Substitutions in a minibinder against a Fictibacillus DUF2487 protein

The target is a DUF2487 family protein from Fictibacillus.

Target sequence: MKWKSQDVAIYHQSQEYVDTVVVPLIPMSFGTDMKTAAMMSQYARLIVEEMERQLHGRLFLVPEFVYGPFESEESLHLRLQAWRKHVKEAGFTHLFYVTSDVRWKKDEHLLEDPLLWVPAIPIETMSAEYQEEIVKEQAKQLFQVIVNEWSKAPL

Starting binder: DKKKVLEKYLKLLEEHKEEFKDNSVFAHAYKVLKNIDFFDESEKKILIKYMKILLKEYEKKKKQ

Predicted structure:
Amino acid sequence: MKWKSQDVAIYHQSQEYVDTVVVPLIPMSFGTDMKTAAMMSQYARLIVEEMERQLHGRLFLVPEFVYGPFESEESLHLRLQAWRKHVKEAGFTHLFYVTSDVRWKKDEHLLEDPLLWVPAIPIETMSAEYQEEIVKEQAKQLFQVIVNEWSKAPL
Amino acid sequence: DKKKVLEKYLKLLEEHKEEFKDNSVFAHAYKVLKNIDFFDESEKKILIKYMKILLKEYEKKKKQ
């Protein structure tokens, strides 16, 4: 399921089966890090779209959580936690964050939900076929992590 | 030992710093490898595969 009005209509008919939210964590920067931030953003989008394609029917891919270099770690965690609260209050039992940004690794222990971290590939230097192969393989590995978390939930 | 393998990749990037200085992909890789202790064994396995892919693609482009 994606953030589209048509998918929301389907979600309302199947709410008990759509219990998982995926949030891409996207850095945006103007300056020396701009190209790297854009590269990480492109790769995260490719990964989460492939995850949604493989896991359609249970997974809701929501719009990106965008952040800048000017935000403190405290501000980032407070903003993300407000969204987490809203998502959990809506009845979603599983929430996953997806990113290539190493910024989230130091304070990963402060996240109350799993961080799915993947290194960004050089999309612009690879053939479309090779990109698709790598993205599918990475999404499959993240899918296995999600399935493991699903098995830990009480029924 | 996955950490030792990844430390060898970090040393390689440091030794060729001038060659990679304007490459955003290797700048990202360098930042990741500098923070290796924050990654678990499964993530380190992914990083080893990632470094192999990056270096293979870099050498391929260099020959063209």
């Amino acid at each position: 399921m994606k953030w589209k009005s048509q998918d929301v209509a389907i979600y309302h008919q199947s709410q008990e089966y759509v219990d998982t939210v995926v949030v891409p964590l996207i850095p945006m920067s103007f300056g020396t890090d701009m190209k790297t931030a854009a590269m990480m953003s492109q790769y995260a989008r490719l990964i989460v779209e492939e995850m949604e394609r493989q896991l359609h029917g249970r997974l809701f891919l929501v719009p990106e959580f965008v952040y800048g270099p000017f935000e403190s770690e405290e501000s980032l965690h407070l903003r993300l936690q407000a969204w987490r609260k809203h998502v959990k209050e809506a009845g979603f039992t599983h929430l996953f964050y997806v990113t290539s940004d190493v910024r989230w690794k130091k304070d990963e222990h402060l996240l109350e939900d799993p961080l799915l971290w993947v290194p960004a590939i050089p999309i612009e230097t690879m053939s479309a076929e090779y990109q698709e192969e790598i993205v599918k393989e990475q999404a499959k590995q993240l899918f296995q992590v999600i399935v493991n978390e699903w098995s830990k939930a009480p029924l | 030992d996955k950490k030792k393998v990844l430390e060898k990749y970090l040393k390689l990037l440091e030794e060729h710093k001038e060659e990679f200085k304007d490459n955003s992909v290797f700048a990202h890789a360098y930042k990741v490898l500098k923070n290796i202790d924050f990654f678990d064994e499964s993530e380190k396995k992914i990083l080893i595969k990632y470094m192999k892919i990056l270096l293979k693609e870099y050498e391929k482009k260099k020959k063209q």

All the structures and binding outcomes here are computed predictions, and none is a measurement.

The first mutant, E43→S/L54→T, scores below the starting binder. Both positions are in the binder's third helix, where E43 forms a salt bridge with target K105 and L54 rests against target P122. The shorter replacements only graze those partners, and binder F38 also loses contact with K105. Either substitution could be responsible, and the starting design remains the current lead.

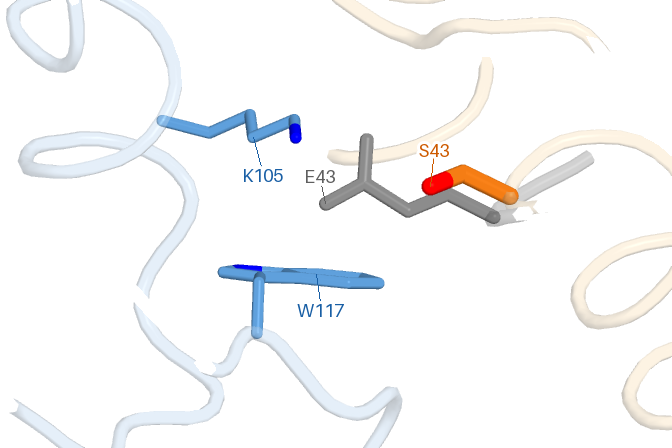
E43→S near target K105 and W117, with the old side chain in gray, the new one in orange and target residues in blue. These views use one predicted model apiece and draw its polar contacts as dashes; the description keeps to bonds found in a majority of the models.

F39→W/E43→Q is predicted to be strongly deleterious. In the lead, F39 sits in the loop before the third helix and touches target V102, K105 and W117. Tryptophan needs more room, and glutamine lacks the charge for a salt bridge. The model cannot place this mutant reliably, however, so these are only possible explanations.

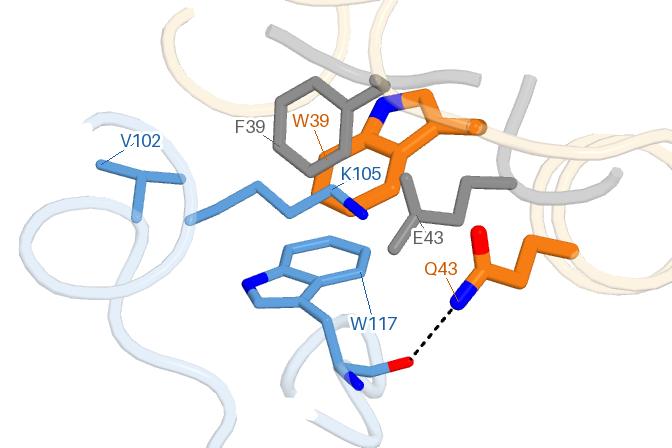
F39→W/E43→Q with target V102, K105 and W117.

K31→R/E43→R/E57→D scores far below the lead, again without a dependable binding position. In the starting complex, K31 in the second helix touches target V102, and E57 in the third lies against target M126 and Y130. Arginine at 43 would put a positive charge beside target K105, a plausible liability, though there are no new contacts to check that against.

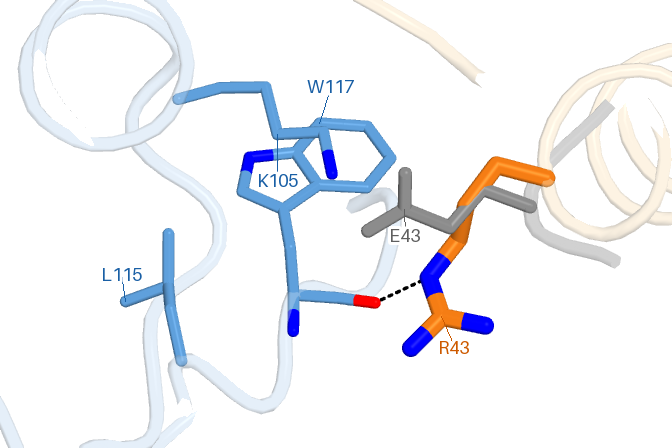
E43→R with target K105, L115 and W117.

S24→A/V25→P, early in the second helix, is predicted to be beneficial. Alanine keeps the serine's contact with target K35 but not with T36, and proline meets target M39 and P122 just as valine did. Farther away, binder I53 gains contact with target I121, while binder Y50 loses its hydrogen bond to the target's A120 backbone. The contacts offer no clear reason for the gain, although proline is often well suited to a helix's first turn and may stiffen it. This mutant becomes the current lead.

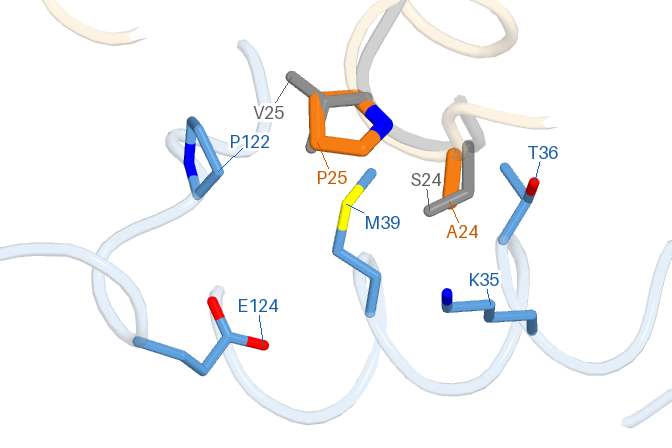
S24→A/V25→P with target K35, T36, M39, P122 and E124.

V32→I/F38→L, also in the second helix, scores above that lead. Where valine reached only target W117, the slightly longer isoleucine also touches V102 and P119. Leucine at 38 stays against target K105 and K106, and binder E43 no longer sits close to the like-charged target E108. Fuller coverage of the hydrophobic patch around W117 is an appealing explanation, but the two substitutions are not tested apart. Both are carried forward.

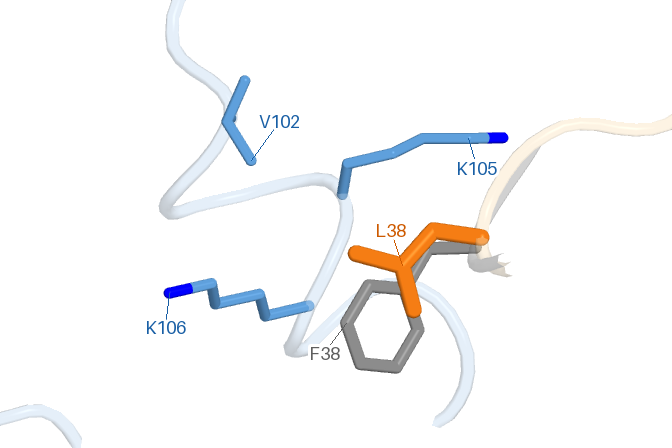
F38→L with target V102, K105 and K106.

K31→A/I32→L/F39→L falls far below the current lead. The substituted residues keep their partners: position 31 still brushes target V102, L32 meets V102, W117 and P119, and L39 meets K105 and W117. Elsewhere, binder L47 loses target W117 and P119, while binder E43 gains W117 and Y50 recovers its hydrogen bond to the target backbone. Exchanging one hydrophobic shape for another may be enough to disturb the neighboring packing.

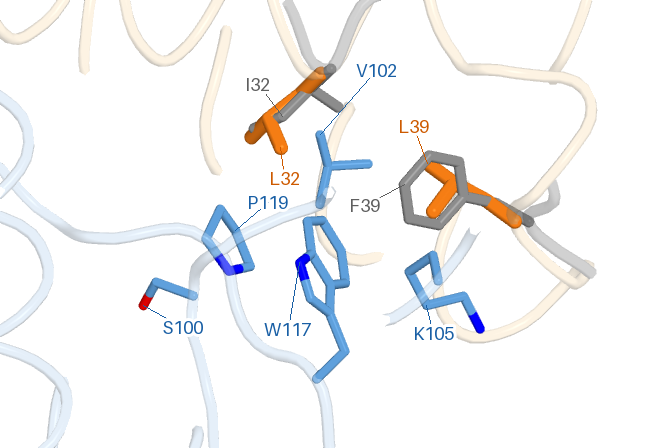
I32→L/F39→L with target S100, V102, K105, W117 and P119.

For E43→F/I46→M, in the third helix, the prediction is strongly deleterious. Phenylalanine gives up the salt bridge with target K105 and leans on W117 instead, while methionine keeps the isoleucine's contact with target P119. Binder Y50 again bonds to the target's A120 backbone. These additions apparently do not make up for what is lost, perhaps chiefly the charge pair.

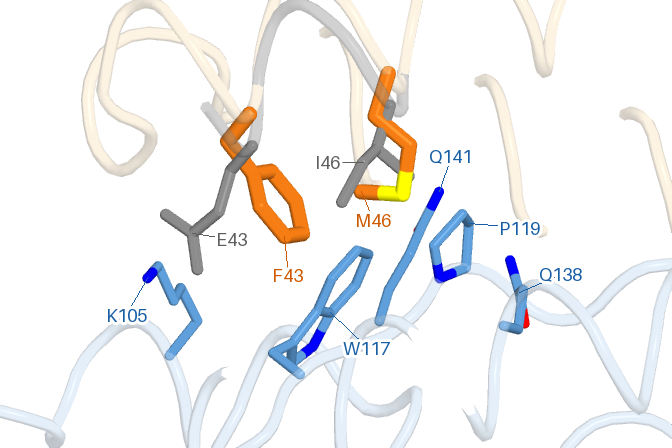
E43→F/I46→M with target K105, W117, P119, Q138 and Q141.

K31→E/I46→M/Y50→F scores above the current lead. With E43 in place, the flexible methionine now extends along target W117, V118 and P119, where isoleucine touched only P119. F50 keeps the tyrosine's contacts with target P119 and I121, shedding a hydroxyl that had no hydrogen bond to the target in the lead. Position 31 still only skims target V102. The wider reach of M46 may contribute, and its presence here points to E43→F as the likelier problem in the previous mutant. All three substitutions join the lead.

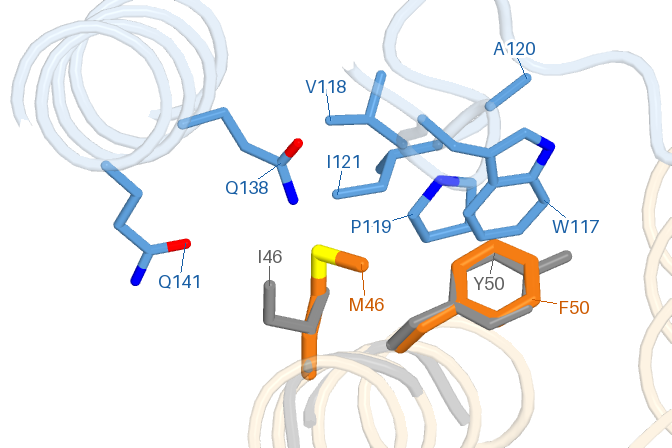
I46→M/Y50→F with target W117, V118, P119, A120, I121, Q138 and Q141.

P25→L/E43→Q/L47→Y is predicted to be highly deleterious, and the binder shifts on the target. L25 keeps target P122 but trades M39 for T125. Q43 exchanges the K105 salt bridge for a hydrogen bond to the target's W117 backbone, and Y47, in the third helix, leaves W117 and bonds to the A120 backbone. Meanwhile binder H28 loses target M40 and S100, and binder I32 loses V102. The new hydrogen bonds seem a poor exchange for the second helix's original fit.

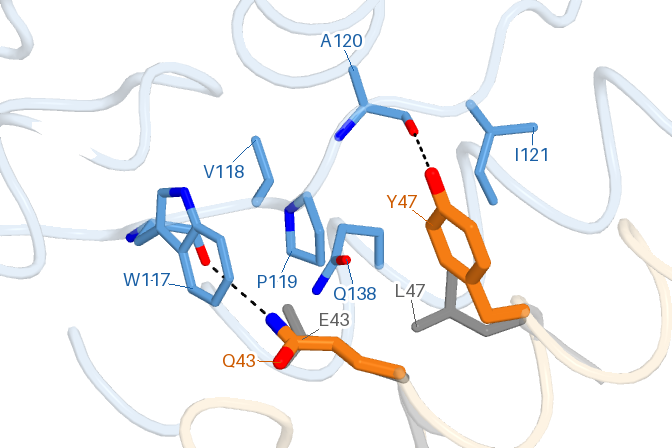
E43→Q/L47→Y with target W117 through I121 and Q138, with the old binder overlaid on the new pose.

F26→M/L54→T/E57→Q comes out neutral, so the lead is unchanged. Binder position 26 makes no lasting target contact with either side chain. T54 holds on to target P122, and Q57 keeps M126 while adding P122 and a hydrogen bond to T125. Binder I53 loses target I121. Since threonine is tolerated at 54 here, E43→S looks the likelier cause of the first mutant's decline, although the backgrounds differ.

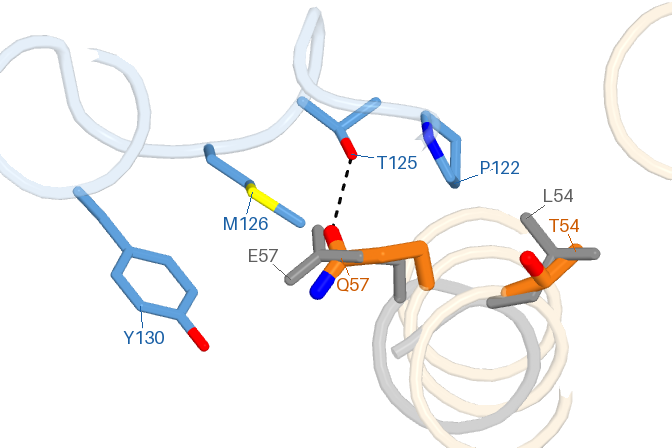
L54→T/E57→Q with target P122, T125, M126 and Y130.

L38→Y/E57→Q scores level with the current lead and is not adopted. Tyrosine retains the leucine's contact with target K106 but not K105. Glutamine again touches target M126 and hydrogen-bonds to T125. That bond has now appeared in two mutants without a net gain, suggesting that it adds little.

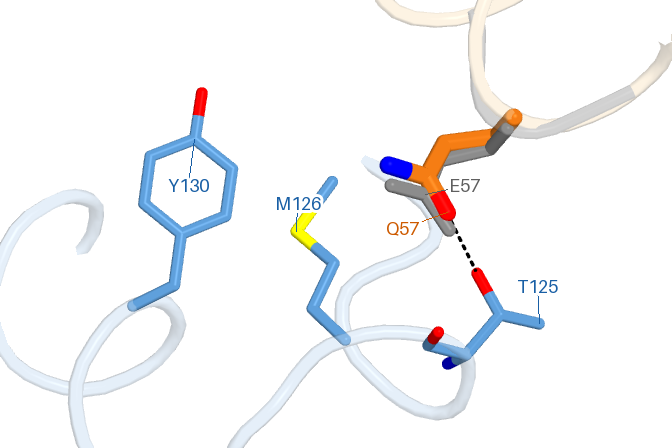
E57→Q with target T125, M126 and Y130.

E7→K/L12→Y is predicted to be neutral. Both positions belong to the binder's first helix, and neither engages the target consistently before or after. That probably explains why a charge reversal and a new aromatic ring make so little difference.

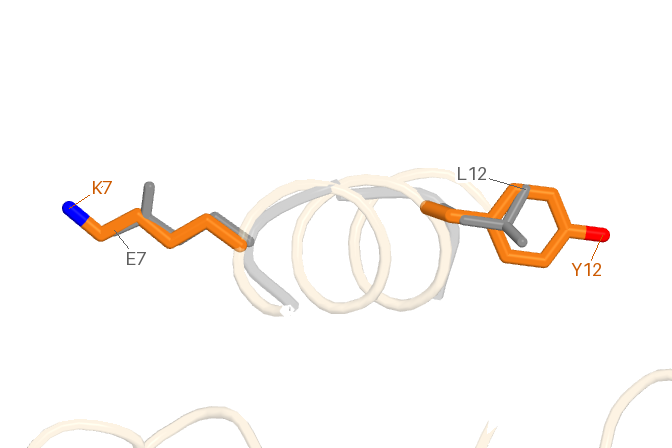
E7→K/L12→Y, with no target residue near enough to be drawn.

K17→L/A27→V scores about the same as the lead, too. Position 17, in the first helix, has no stable target contact as lysine or leucine. Position 27, in the second, only grazes target T36 as alanine or valine. The added hydrophobic surface seems to find little to bury itself against, and neither substitution is kept.

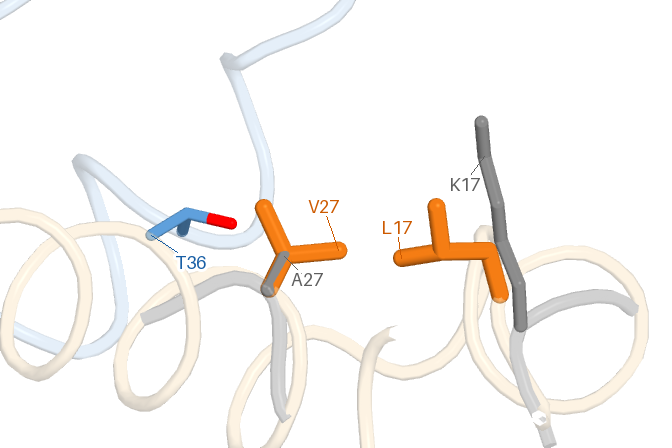
K17→L/A27→V with target T36.

F39→M/E43→D/F50→Y scores below the current lead. M39 still meets target K105 and W117, D43 still forms the K105 salt bridge, and Y50 still lies against target P119 and I121. The only contact lost is between binder I32 and target V102. With so little changed, the contacts do not settle the cause, but keeping the salt bridge is clearly not sufficient by itself.

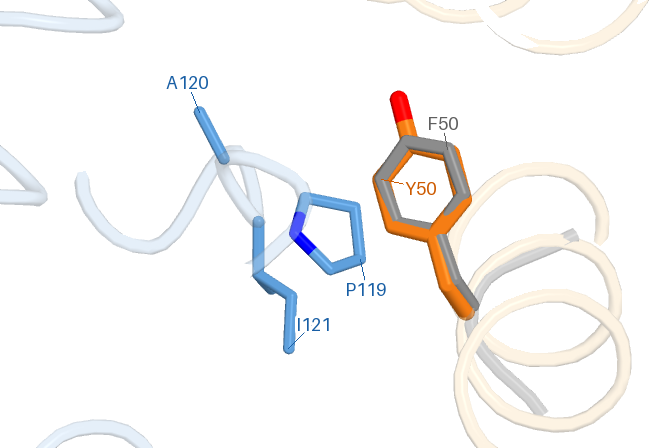
F50→Y with target P119, A120 and I121.

A24→D/P25→E is predicted to be deleterious. Aspartate forms a salt bridge with target K35 but loses the T36 contact that alanine makes in the current lead. Glutamate keeps target P122, loses M39 and brings its negative charge close to target E124. Binder K49 also gains a salt bridge with target E137. Repulsion and poorer hydrophobic packing at 25 may outweigh the new charge pairs.

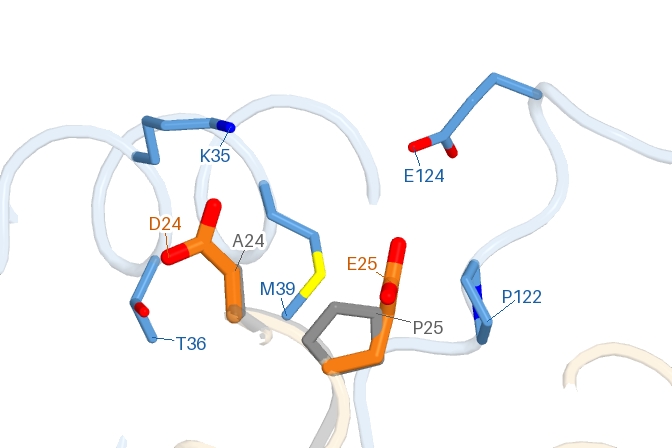
A24→D/P25→E with target K35, T36, M39, P122 and E124.

L47→Y/I53→Y, both in the third helix, lands far below the lead, and the binder changes position. Y47 again abandons target W117 and hydrogen-bonds to the A120 backbone. Y53 leaves target I121 for M126 and Y130 and bonds to the S127 backbone. In the second helix, P25 loses target M39, and H28 loses M40 and S100. Both mutants containing Y47 shift and pull H28 off the same partners, which suggests that tyrosine does not fit where leucine sits.

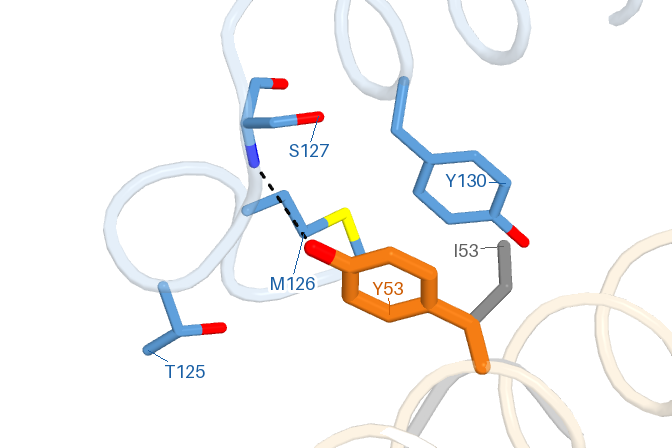
I53→Y with target T125, M126, S127 and Y130, with the old binder overlaid on the new pose.

The model rates A24→L/E57→K as strongly deleterious. Leucine keeps target K35 and T36 and adds M39, while lysine trades the glutamate's contact with target M126 for a hydrogen bond to T125. The backbone of binder L38 also gains a hydrogen bond to target K105. These contacts do not account for so large a drop, though crowding at 24 or the reversed charge at 57 could play a part.

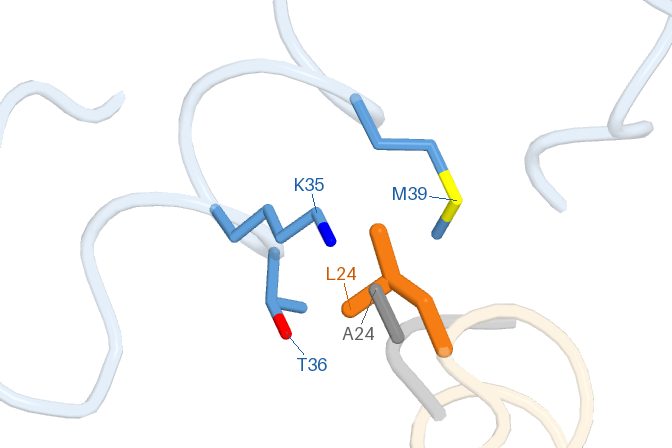
A24→L with target K35, T36 and M39.

A24→E/E57→R scores below the current lead. E24 preserves the contacts with target K35 and T36 and adds a salt bridge to K35. R57 leaves target M126 for P122 and a hydrogen bond to T125, and the binder's L38 backbone again bonds to target K105. As in the previous mutant, a larger residue at 24 comes with a positive one at 57, so their effects cannot be separated.

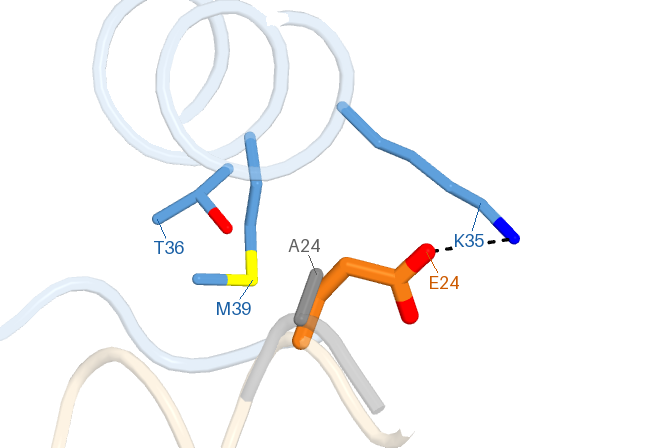
A24→E with target K35, T36 and M39.

The best design overall therefore carries S24→A/V25→P/K31→E/V32→I/F38→L/I46→M/Y50→F. It scores far above the starting binder, and its interface is predicted with confidence.

Final binder: DKKKVLEKYLKLLEEHKEEFKDNAPFAHAYEILKNIDLFDESEKKMLIKFMKILLKEYEKKKKQ

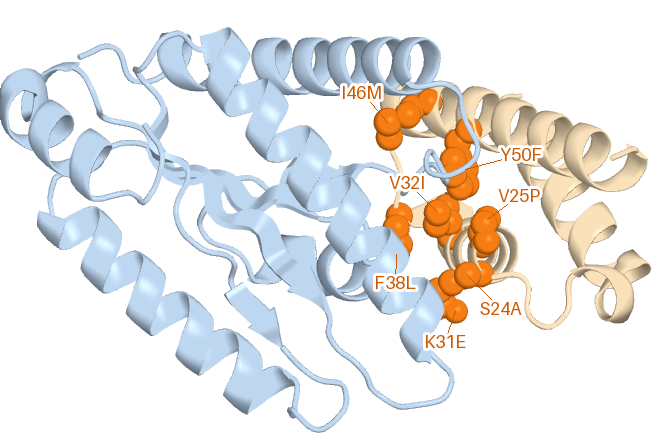
The final complex, with the target in pale blue, the binder in pale orange and the side chains that differ from the start as orange spheres.

For this target, the predictions favor closely fitted hydrophobic side chains from the binder's second and third helices and the loop between them. Binder I32, F39, M46, L47 and F50 together cover target W117, V118, P119 and I121, with I32 also reaching V102. Binder E43 pairs with target K105 beside that patch, and every mutant that replaces it scores lower, though always alongside other substitutions. In the second helix, compact A24 and P25 meet target K35, T36, M39 and P122. Binder H28, never varied, touches target M39, M40 and S100 and hydrogen-bonds to the A120 backbone, while N35 rests against V102.

The edges look more forgiving. The models accept leucine or tyrosine at binder position 38 beside target K106, leucine or threonine at 54 beside P122, and glutamate or glutamine at 57 beside M126. The first-helix substitutions tried make little difference.

The predictions argue against tyrosine at 47, replacing F39 or E43, large or acidic residues at 24 and 25, and a positive charge at 57, with the caution that each was tried only in combination. Extra hydrogen bonds and salt bridges repeatedly appear without a predicted gain, so the favored approach is to preserve the K105 charge pair and refine the hydrophobic fit around target W117 and P119.